Client: The target is an intracellular sulfur oxidation DsrE/DsrF family protein from Burkholderiales.

Target sequence: MSDQAVLKVVLHAPTADALQRARSNAGNLLREEPGAHVKIVLNAQAAIAALDEPQEALDAITWLCPNTLNRANRQNRAPLQVLAHGAILELARLQQDGWAYIRT

Starting nanobody, numbered sequentially along the chain: EVQLVESGGGLVQPGGSLTLSCAASGFTSRGYFMAWYRQAPGKKRELVAGIIGSGTTAYMDSVKGRFTISRDNAKNSVYLQMNSLRAEDTAVYYCAAIDLANLDVKYWGQGTLVTVSS

The two are predicted to dock like this:
Amino acid sequence: MSDQAVLKVVLHAPTADALQRARSNAGNLLREEPGAHVKIVLNAQAAIAALDEPQEALDAITWLCPNTLNRANRQNRAPLQVLAHGAILELARLQQDGWAYIRT
Amino acid sequence: EVQLVESGGGLVQPGGSLTLSCAASGFTSRGYFMAWYRQAPGKKRELVAGIIGSGTTAYMDSVKGRFTISRDNAKNSVYLQMNSLRAEDTAVYYCAAIDLANLDVKYWGQGTLVTVSS
């Protein structure tokens, strides 16, 4: 058995259905790999769905696109977090930092 | 035997500080979303703060900036530093381990009372 580098995964969901898959996949991934770094990144309809449908534990690792919030005139709700920049830039930077990108 | 044992509760004046501790035994807390909940009389139990294995934390808005959750994996323990306490922070505080695959609380502690009063 060999050691492996710390797993870093960003799950991207742009729709409400994709949000549900991202939540399920994140939960399963963290159960199997508790030390993994997992982020859920939401834009478009998925960000709105997350505001409307709390999942307190997974909301802690869920980031919303600020551009989506602004266009929809919605305020964030804790424990959901808001990205510093738009989702596309943040996703690109995460991939440059070695995060595996998975669109759900 | 699985246990979550809270400590550090007590009576404190407004503006004061307390540190709550949660020691886990019988399981490895790193694999769970470890959280502090609180329940004031007549209110529903609410999430206060949580931390996952990678160290990412989250806070409810009413405690952000005043409370800090942390963990010590070597001691299998989680802590809640509570500063600038207010009367509305009075509650029984519970440590909880949440199974992220099932999204339900797998283990609860017995709770520790925090009273903020003049």
């Amino acid at each position: 058995m060999s050691d492996q580098a710390v797993l870093k995964v960003v799950l991207h969901a742009p729709t409400a259905d994709a949000l549900q898959r991202a939540r399920s996949n994140a939960g399963n991934l963290l159960r199997e790999e508790p030390g993994a770094h997992v982020k859920i990144v939401l834009n478009a309809q998925a960000a709105i769905a997350a505001l409307d449908e709390p999942q307190e534990a997974l909301d802690a690792i869920t980031w919303l696109c600020p551009n989506t919030l602004n266009r929809a005139n919605r305020q964030n709700r804790a424990p959901l977090q808001v990205l510093a920049h738009g989702a596309i830039l943040e996703l690109a930077r995460l991939q440059q930092d070695g995060w595996a990108y998975i669109r759900t | 035997e699985v246990q979550l044992v809270e400590s550090g509760g007590g009576l404190v004046q407004p503006g004061g500080s307390l540190t709550l501790s949660c020691a886990a035994s019988g399981f490895t807390s790193r694999g769970y979303f470890m959280a502090w909940y609180r329940q004031a009389p007549g209110k529903k139990r609410e999430l206060v703060a949580g931390i996952i294995g990678s160290g990412t934390t989250a806070y409810m808005d009413s405690v952000k900036g005043r409370f800090t959750i942390s963990r010590d994996n070597a001691k299998n323990s989680v802590y809640l530093q509570m500063n600038s306490l207010r009367a509305e922070d009075t509650a029984v505080y519970y440590c909880a381990a949440i199974d992220l695959a099932n999204l339900d609380v797998k283990y609860w502690g017995q709770g520790t009372l925090v009273t903020v009063s003049s």

Consultant: None of these binders has been made or assayed, so every structure and binding effect is a prediction.

Client: What does Y59F+D99N do to the nanobody?

Consultant: It makes binding less likely, by the model. Tyr59 in CDR2 only grazes the target's Ala78 and Pro79, and Asp99 in CDR3 has no stable contact. The mutant loses a hydroxyl and a negative charge and cannot be placed reliably on the target. The contacts don't explain why, and the starting design remains the baseline.

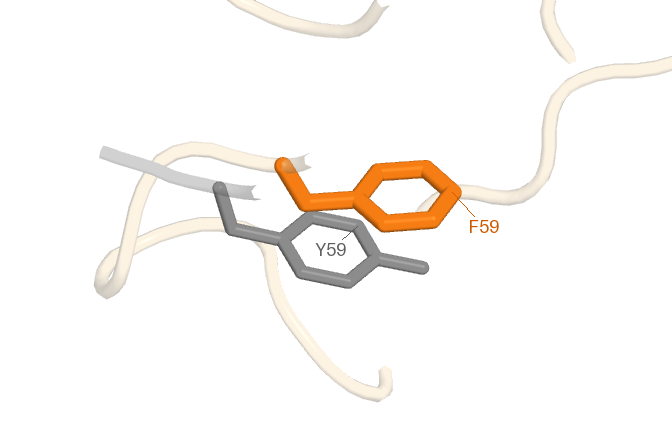
Y59F is shown with the old side chain gray and the new one orange; target residues, blue in close-ups, are too distant to appear here. Each close-up shows one of several predicted models, with close polar atoms joined by dashes; the text counts only contacts that most of the models share.

Client: What about G31I?

Consultant: The calculation strongly favors it, and it becomes the baseline. Gly31 in CDR1 brushes the target's Pro34, whereas Ile31 has no lasting contact, so the gain may come from an accompanying shift in pose. The binder's Tyr32 now rests against target Leu30 and Ala57, and its Tyr37 against Glu56. In exchange, binder Leu47, Ser54 and Ala58 leave target Glu56, His37 and Ala60, respectively.

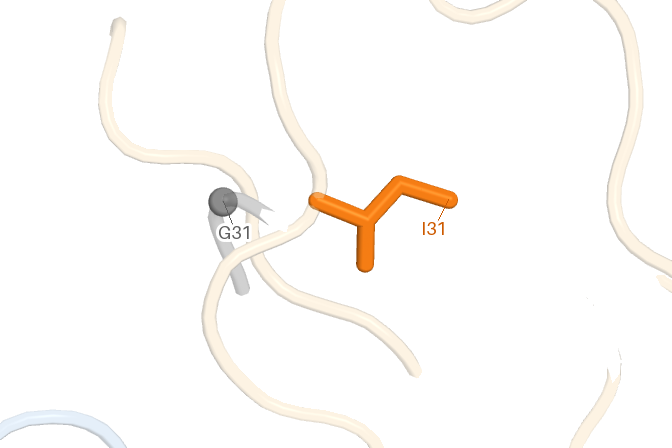
G31I is shown with the old binder laid onto the new pose and no target residue near enough to draw.

Client: How does Y32S+I98K fare?

Consultant: It is predicted to destabilize the complex severely. In the baseline, Tyr32 covers target Leu30 and Ala57, and Ile98 in CDR3 also meets Ala57. The mutant has no dependable pose. A small polar serine and a charged lysine probably suit this nonpolar patch poorly, though their effects can't be separated.

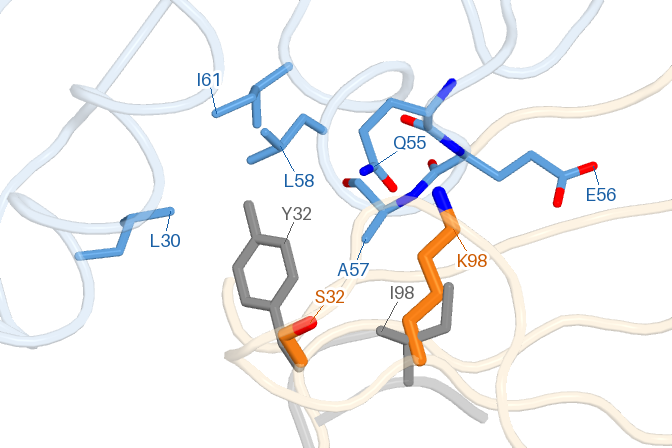
The Y32S+I98K mutant is laid onto the earlier pose, beside target Leu30, Gln55, Glu56, Ala57, Leu58 and Ile61.

Client: And T57P+I98V?

Consultant: This mutant is about as likely to bind, by the model, so the baseline stays. Thr57 in CDR2 makes a backbone hydrogen bond to target Gln81, which proline only skims. Val98, a carbon shorter than isoleucine, still lies against target Ala57. That hydrogen bond seems dispensable, unless the two mutations offset each other.

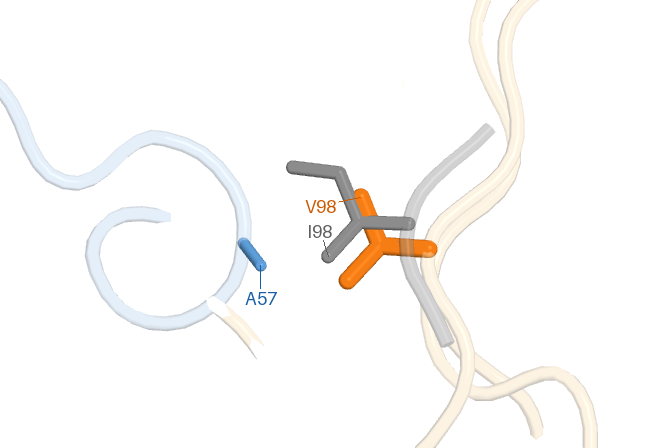
I98V is shown next to target Ala57.

Client: What happens with I31G+I98T?

Consultant: The pair is favored by the calculation and carried forward. The restored Gly31 lightly touches target Arg31 and Pro34, while Thr98, smaller and more polar than isoleucine, eases away from target Ala57. The pose shifts again: binder Tyr32 moves from target Leu30 and Ala57 to Arg31, binder Leu47 regains Glu56, binder Ile52 reaches Leu30, and binder Thr57 loses its bond to Gln81. This baseline differs from the start only by I98T, so threonine accounts for the predicted gain over the start, perhaps by allowing this seating.

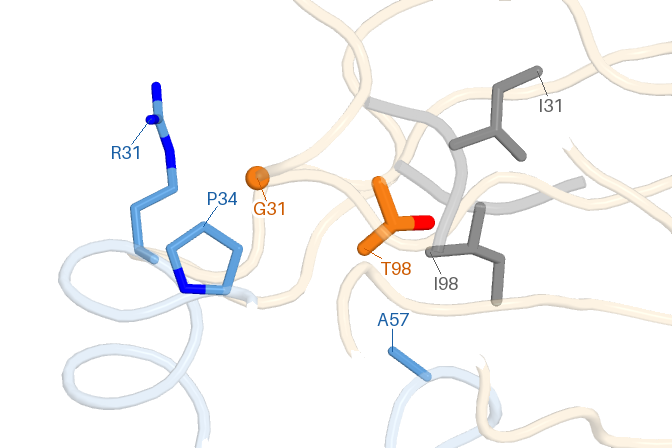
I31G+I98T is shown with target Arg31, Pro34 and Ala57.

Client: What is the prediction for R30F+D104K?

Consultant: It is predicted to stabilize the complex, and both mutations join the baseline. Phe30 in CDR1 sits against target Pro34, as arginine does before it, and aromatic rings generally pair well with proline. Position 104 in CDR3 has no persistent contact with either charge, and binder Ser54 loses its packing against target Gly35. The ring is a plausible cause, but neither mutation is seen alone.

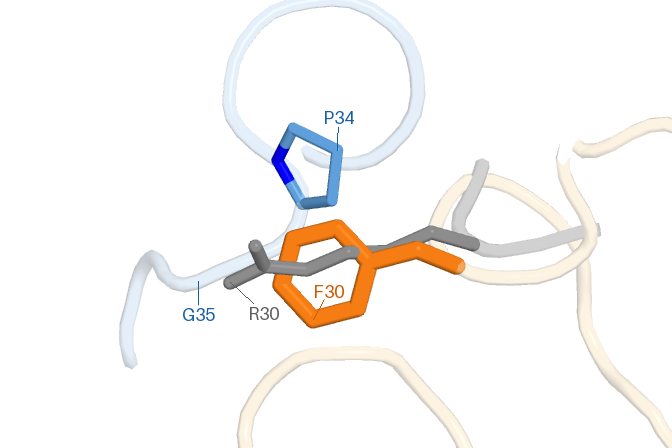
R30F is shown beside target Pro34 and Gly35.

Client: How about A58L?

Consultant: The calculation disfavors it, so alanine stays. Ala58 in CDR2 fits against target Pro79. Leucine meets target Ala60 instead, and the binder's framework Tyr37 stops packing against Glu56. The larger side chain may fit awkwardly enough to disturb that part of the interface.

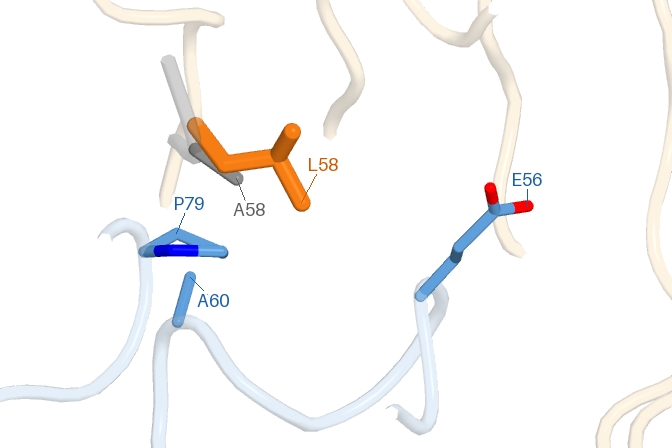
A58L is shown with target Glu56, Ala60 and Pro79.

Client: And G53I+T98I?

Consultant: Binding becomes much less likely, by the model. Gly53 in CDR2 just reaches target Pro34 and Gly35, while Ile53 presses against Pro34, and Ile98 restores packing with target Ala57. However, binder Ser54 loses its backbone hydrogen bond to Pro34. Bulk at 53 may push the backbones apart, and the mutant also undoes the helpful threonine, so either change could contribute.

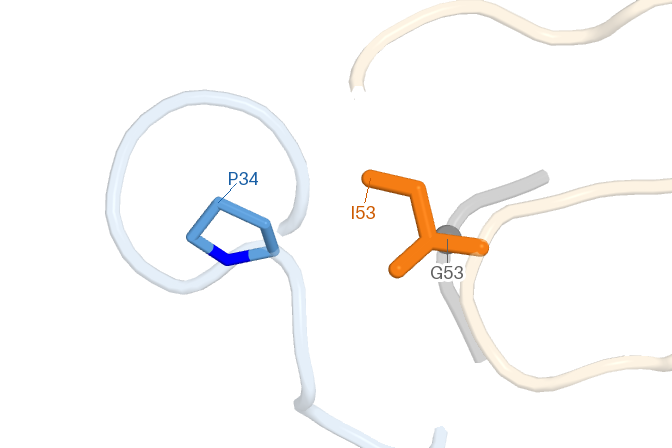
G53I is shown next to target Pro34.

Client: What comes of F33S+L103D?

Consultant: It is heavily disfavored by the calculation. Phe33 in CDR1 lies over target Glu56 and Ala57, and Leu103 in CDR3 nestles among target Arg23, Gln55 and Leu58. With both replaced, no reliable pose emerges. Aspartate could in principle pair with Arg23, but the loss of hydrophobic packing probably matters more.

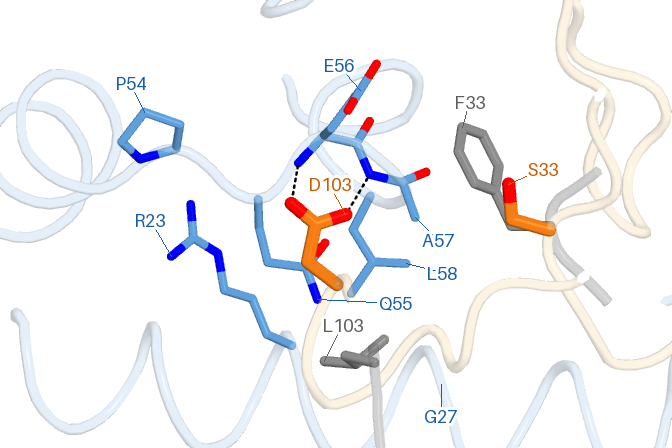
F33S+L103D is shown with target Arg23, Gly27, Pro54, Gln55, Glu56, Ala57 and Leu58.

Client: What does F30R+L100I do?

Consultant: A large destabilization of the complex is predicted. Arg30 keeps the contact with target Pro34 but lacks the ring. Leu100 in CDR3 leans on Gly27 and Leu30 of a target helix, and isoleucine adds target Arg31 and Leu58, so lost contacts don't explain the result. Branching nearer the backbone might strain the loop, or the return to arginine might be costly.

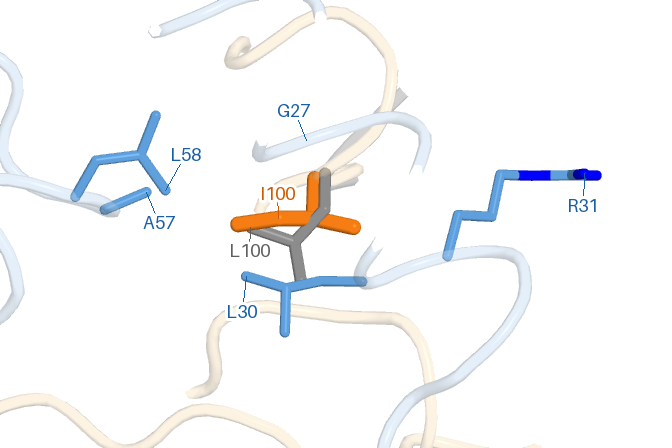
L100I is shown among target Gly27, Leu30, Arg31, Ala57 and Leu58.

Client: How does G31Y+L103T compare with the baseline?

Consultant: By the model, it is far less likely to bind. Tyr31 makes fuller contact with target Pro34 than glycine does, while Thr103 trades leucine's packing for a hydrogen bond to target Gln55. Binder Phe30, Phe33 and Leu47 pick up target Gly35, Ala60 and Pro79, respectively. But Phe33 leaves target Glu56, Ile52 leaves target Leu30, and the Ser54 backbone bond breaks. The new contacts apparently cannot replace the old ones.

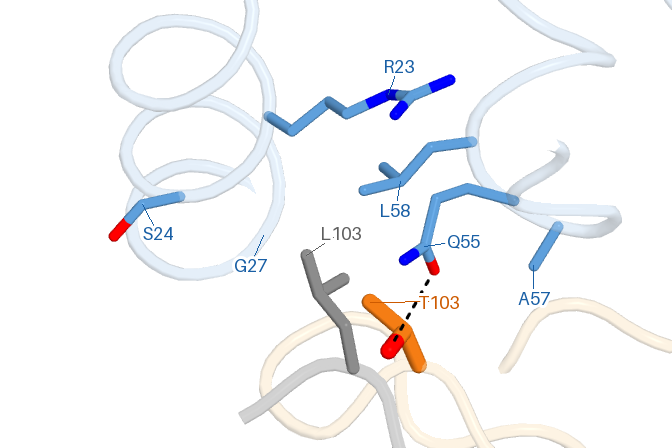
L103T is shown with target Arg23, Ser24, Gly27, Gln55, Ala57 and Leu58.

Client: And F33P?

Consultant: The calculation strongly disfavors it. The aromatic ring over target Glu56 and Ala57 is gone, and the mutant's placement is uncertain. This single mutation shows that position 33 matters in its own right. Proline also restricts the backbone and removes its amide hydrogen, so loop distortion could add to the lost packing.

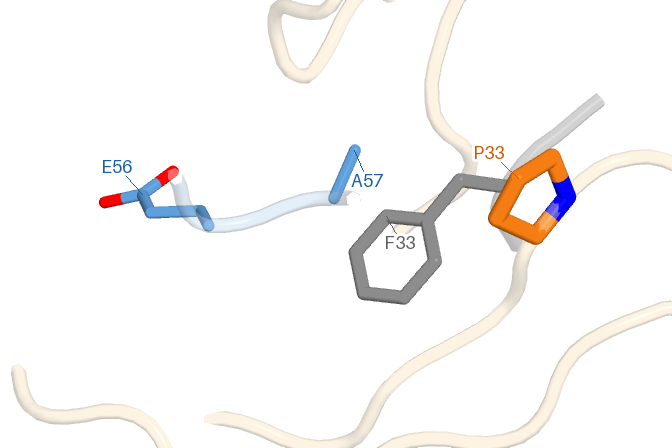
F33P is shown beside target Glu56 and Ala57.

Client: What about D99Y+L100I?

Consultant: It is predicted to destabilize the complex greatly. In this baseline, Asp99 forms a salt bridge with target Arg31, which the uncharged tyrosine merely brushes. Ile100 keeps target Leu30 but loses Gly27. The binder's Ser54 backbone bond goes too, as does Leu103's contact with target Arg23, although Phe30, Phe33 and Leu47 again gain target Gly35, Ala60 and Pro79. The broken salt bridge is a reasonable suspect, but L100I also appears in another strongly disfavored pair.

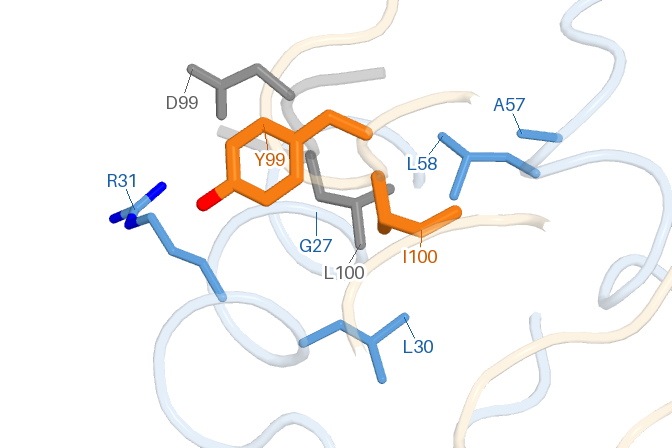
D99Y+L100I is shown with target Gly27, Leu30, Arg31, Ala57 and Leu58.

Client: How does G31L+A58M turn out?

Consultant: That mutant is much less likely to bind, by the model. Leu31 settles against target Pro34, and Met58 keeps target Pro79 while adding Ala60, so the contacts offer no clear reason. Crowding at 58 would agree with A58L, but a cost from Leu31 can't be excluded.

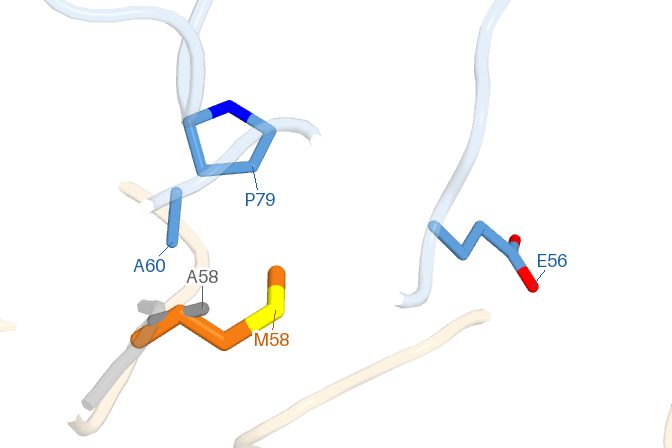
A58M is shown with target Glu56, Ala60 and Pro79.

Client: What is the effect of F30Y+A101V?

Consultant: The calculation is essentially indifferent, and the baseline is kept. Tyr30 holds the ring contact with target Pro34 and adds a hydrogen bond to the backbone of Gly35. Ala101 in CDR3 skims target Gly27, Asn28 and Arg31, whereas valine rests on Arg31. The new hydrogen bond may only repay the cost of displacing water.

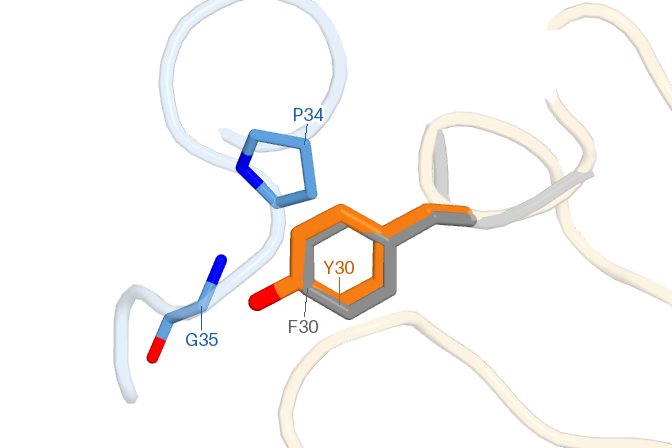
F30Y is shown beside target Pro34 and Gly35.

Client: And G31R?

Consultant: The predicted stability of the complex hardly changes, so glycine stays. In place of glycine's light touch, the binder's Arg31 hydrogen-bonds to the backbone of the target's Arg31 and lies along Pro34. Binder Thr56 also gains target Ala60. Ordering such a flexible side chain may cancel the benefit.

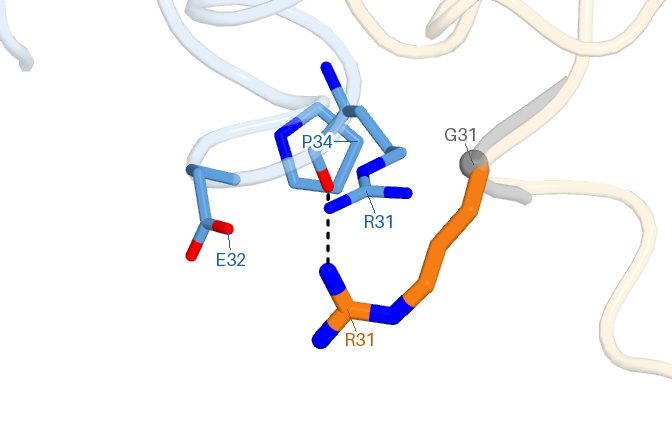
G31R is shown with target Arg31, Glu32 and Pro34.

Client: Which design is best overall?

Consultant: The one carrying R30F+I98T+D104K. By the model, it is far more likely to bind than the start, and its interface is predicted with confidence.

Its sequence: EVQLVESGGGLVQPGGSLTLSCAASGFTSFGYFMAWYRQAPGKKRELVAGIIGSGTTAYMDSVKGRFTISRDNAKNSVYLQMNSLRAEDTAVYYCAATDLANLKVKYWGQGTLVTVSS

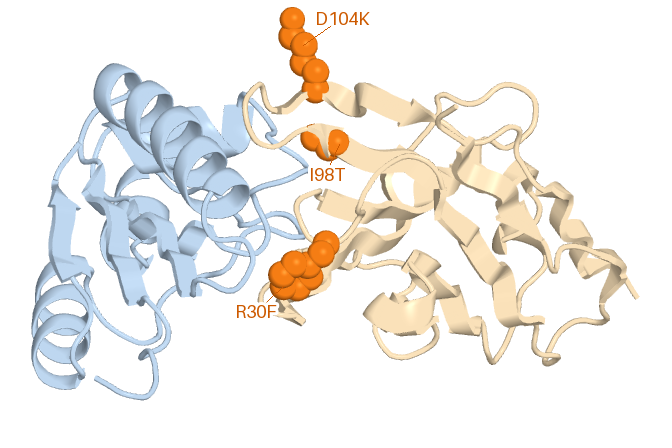
The whole final complex is shown with the target pale blue, the binder pale orange and the side chains of R30F+I98T+D104K as orange spheres.

Client: So what does this target want from a binder?

Consultant: The predictions favor hydrophobic packing across the target helix around Leu30 and the loop around Ala57. That means Phe33 over target Glu56 and Ala57, Leu100 and Ile52 on target Leu30, and Leu103 among target Arg23, Gln55 and Leu58. An aromatic ring at binder position 30 appears to suit target Pro34.

The favored pose also has specific polar contacts. Target Arg31 takes a salt bridge from Asp99 and a hydrogen bond from Tyr32, target Glu56 bonds to Tyr37, and the backbone of target Pro34 pairs with that of Ser54.

Elsewhere on the binder, the predictions favor threonine over isoleucine at 98, alanine at 58 and possibly glycine at 53, while 31 accepts glycine or arginine. They argue against proline at 33 and bulk at 58. With less certainty, because the evidence comes from paired mutations, they also argue against serine at 32 or 33, lysine at 98, replacing Asp99, isoleucine at 100 and small polar residues at 103. Extra contacts alone are a poor guide to predicted binding here, especially when they displace existing ones.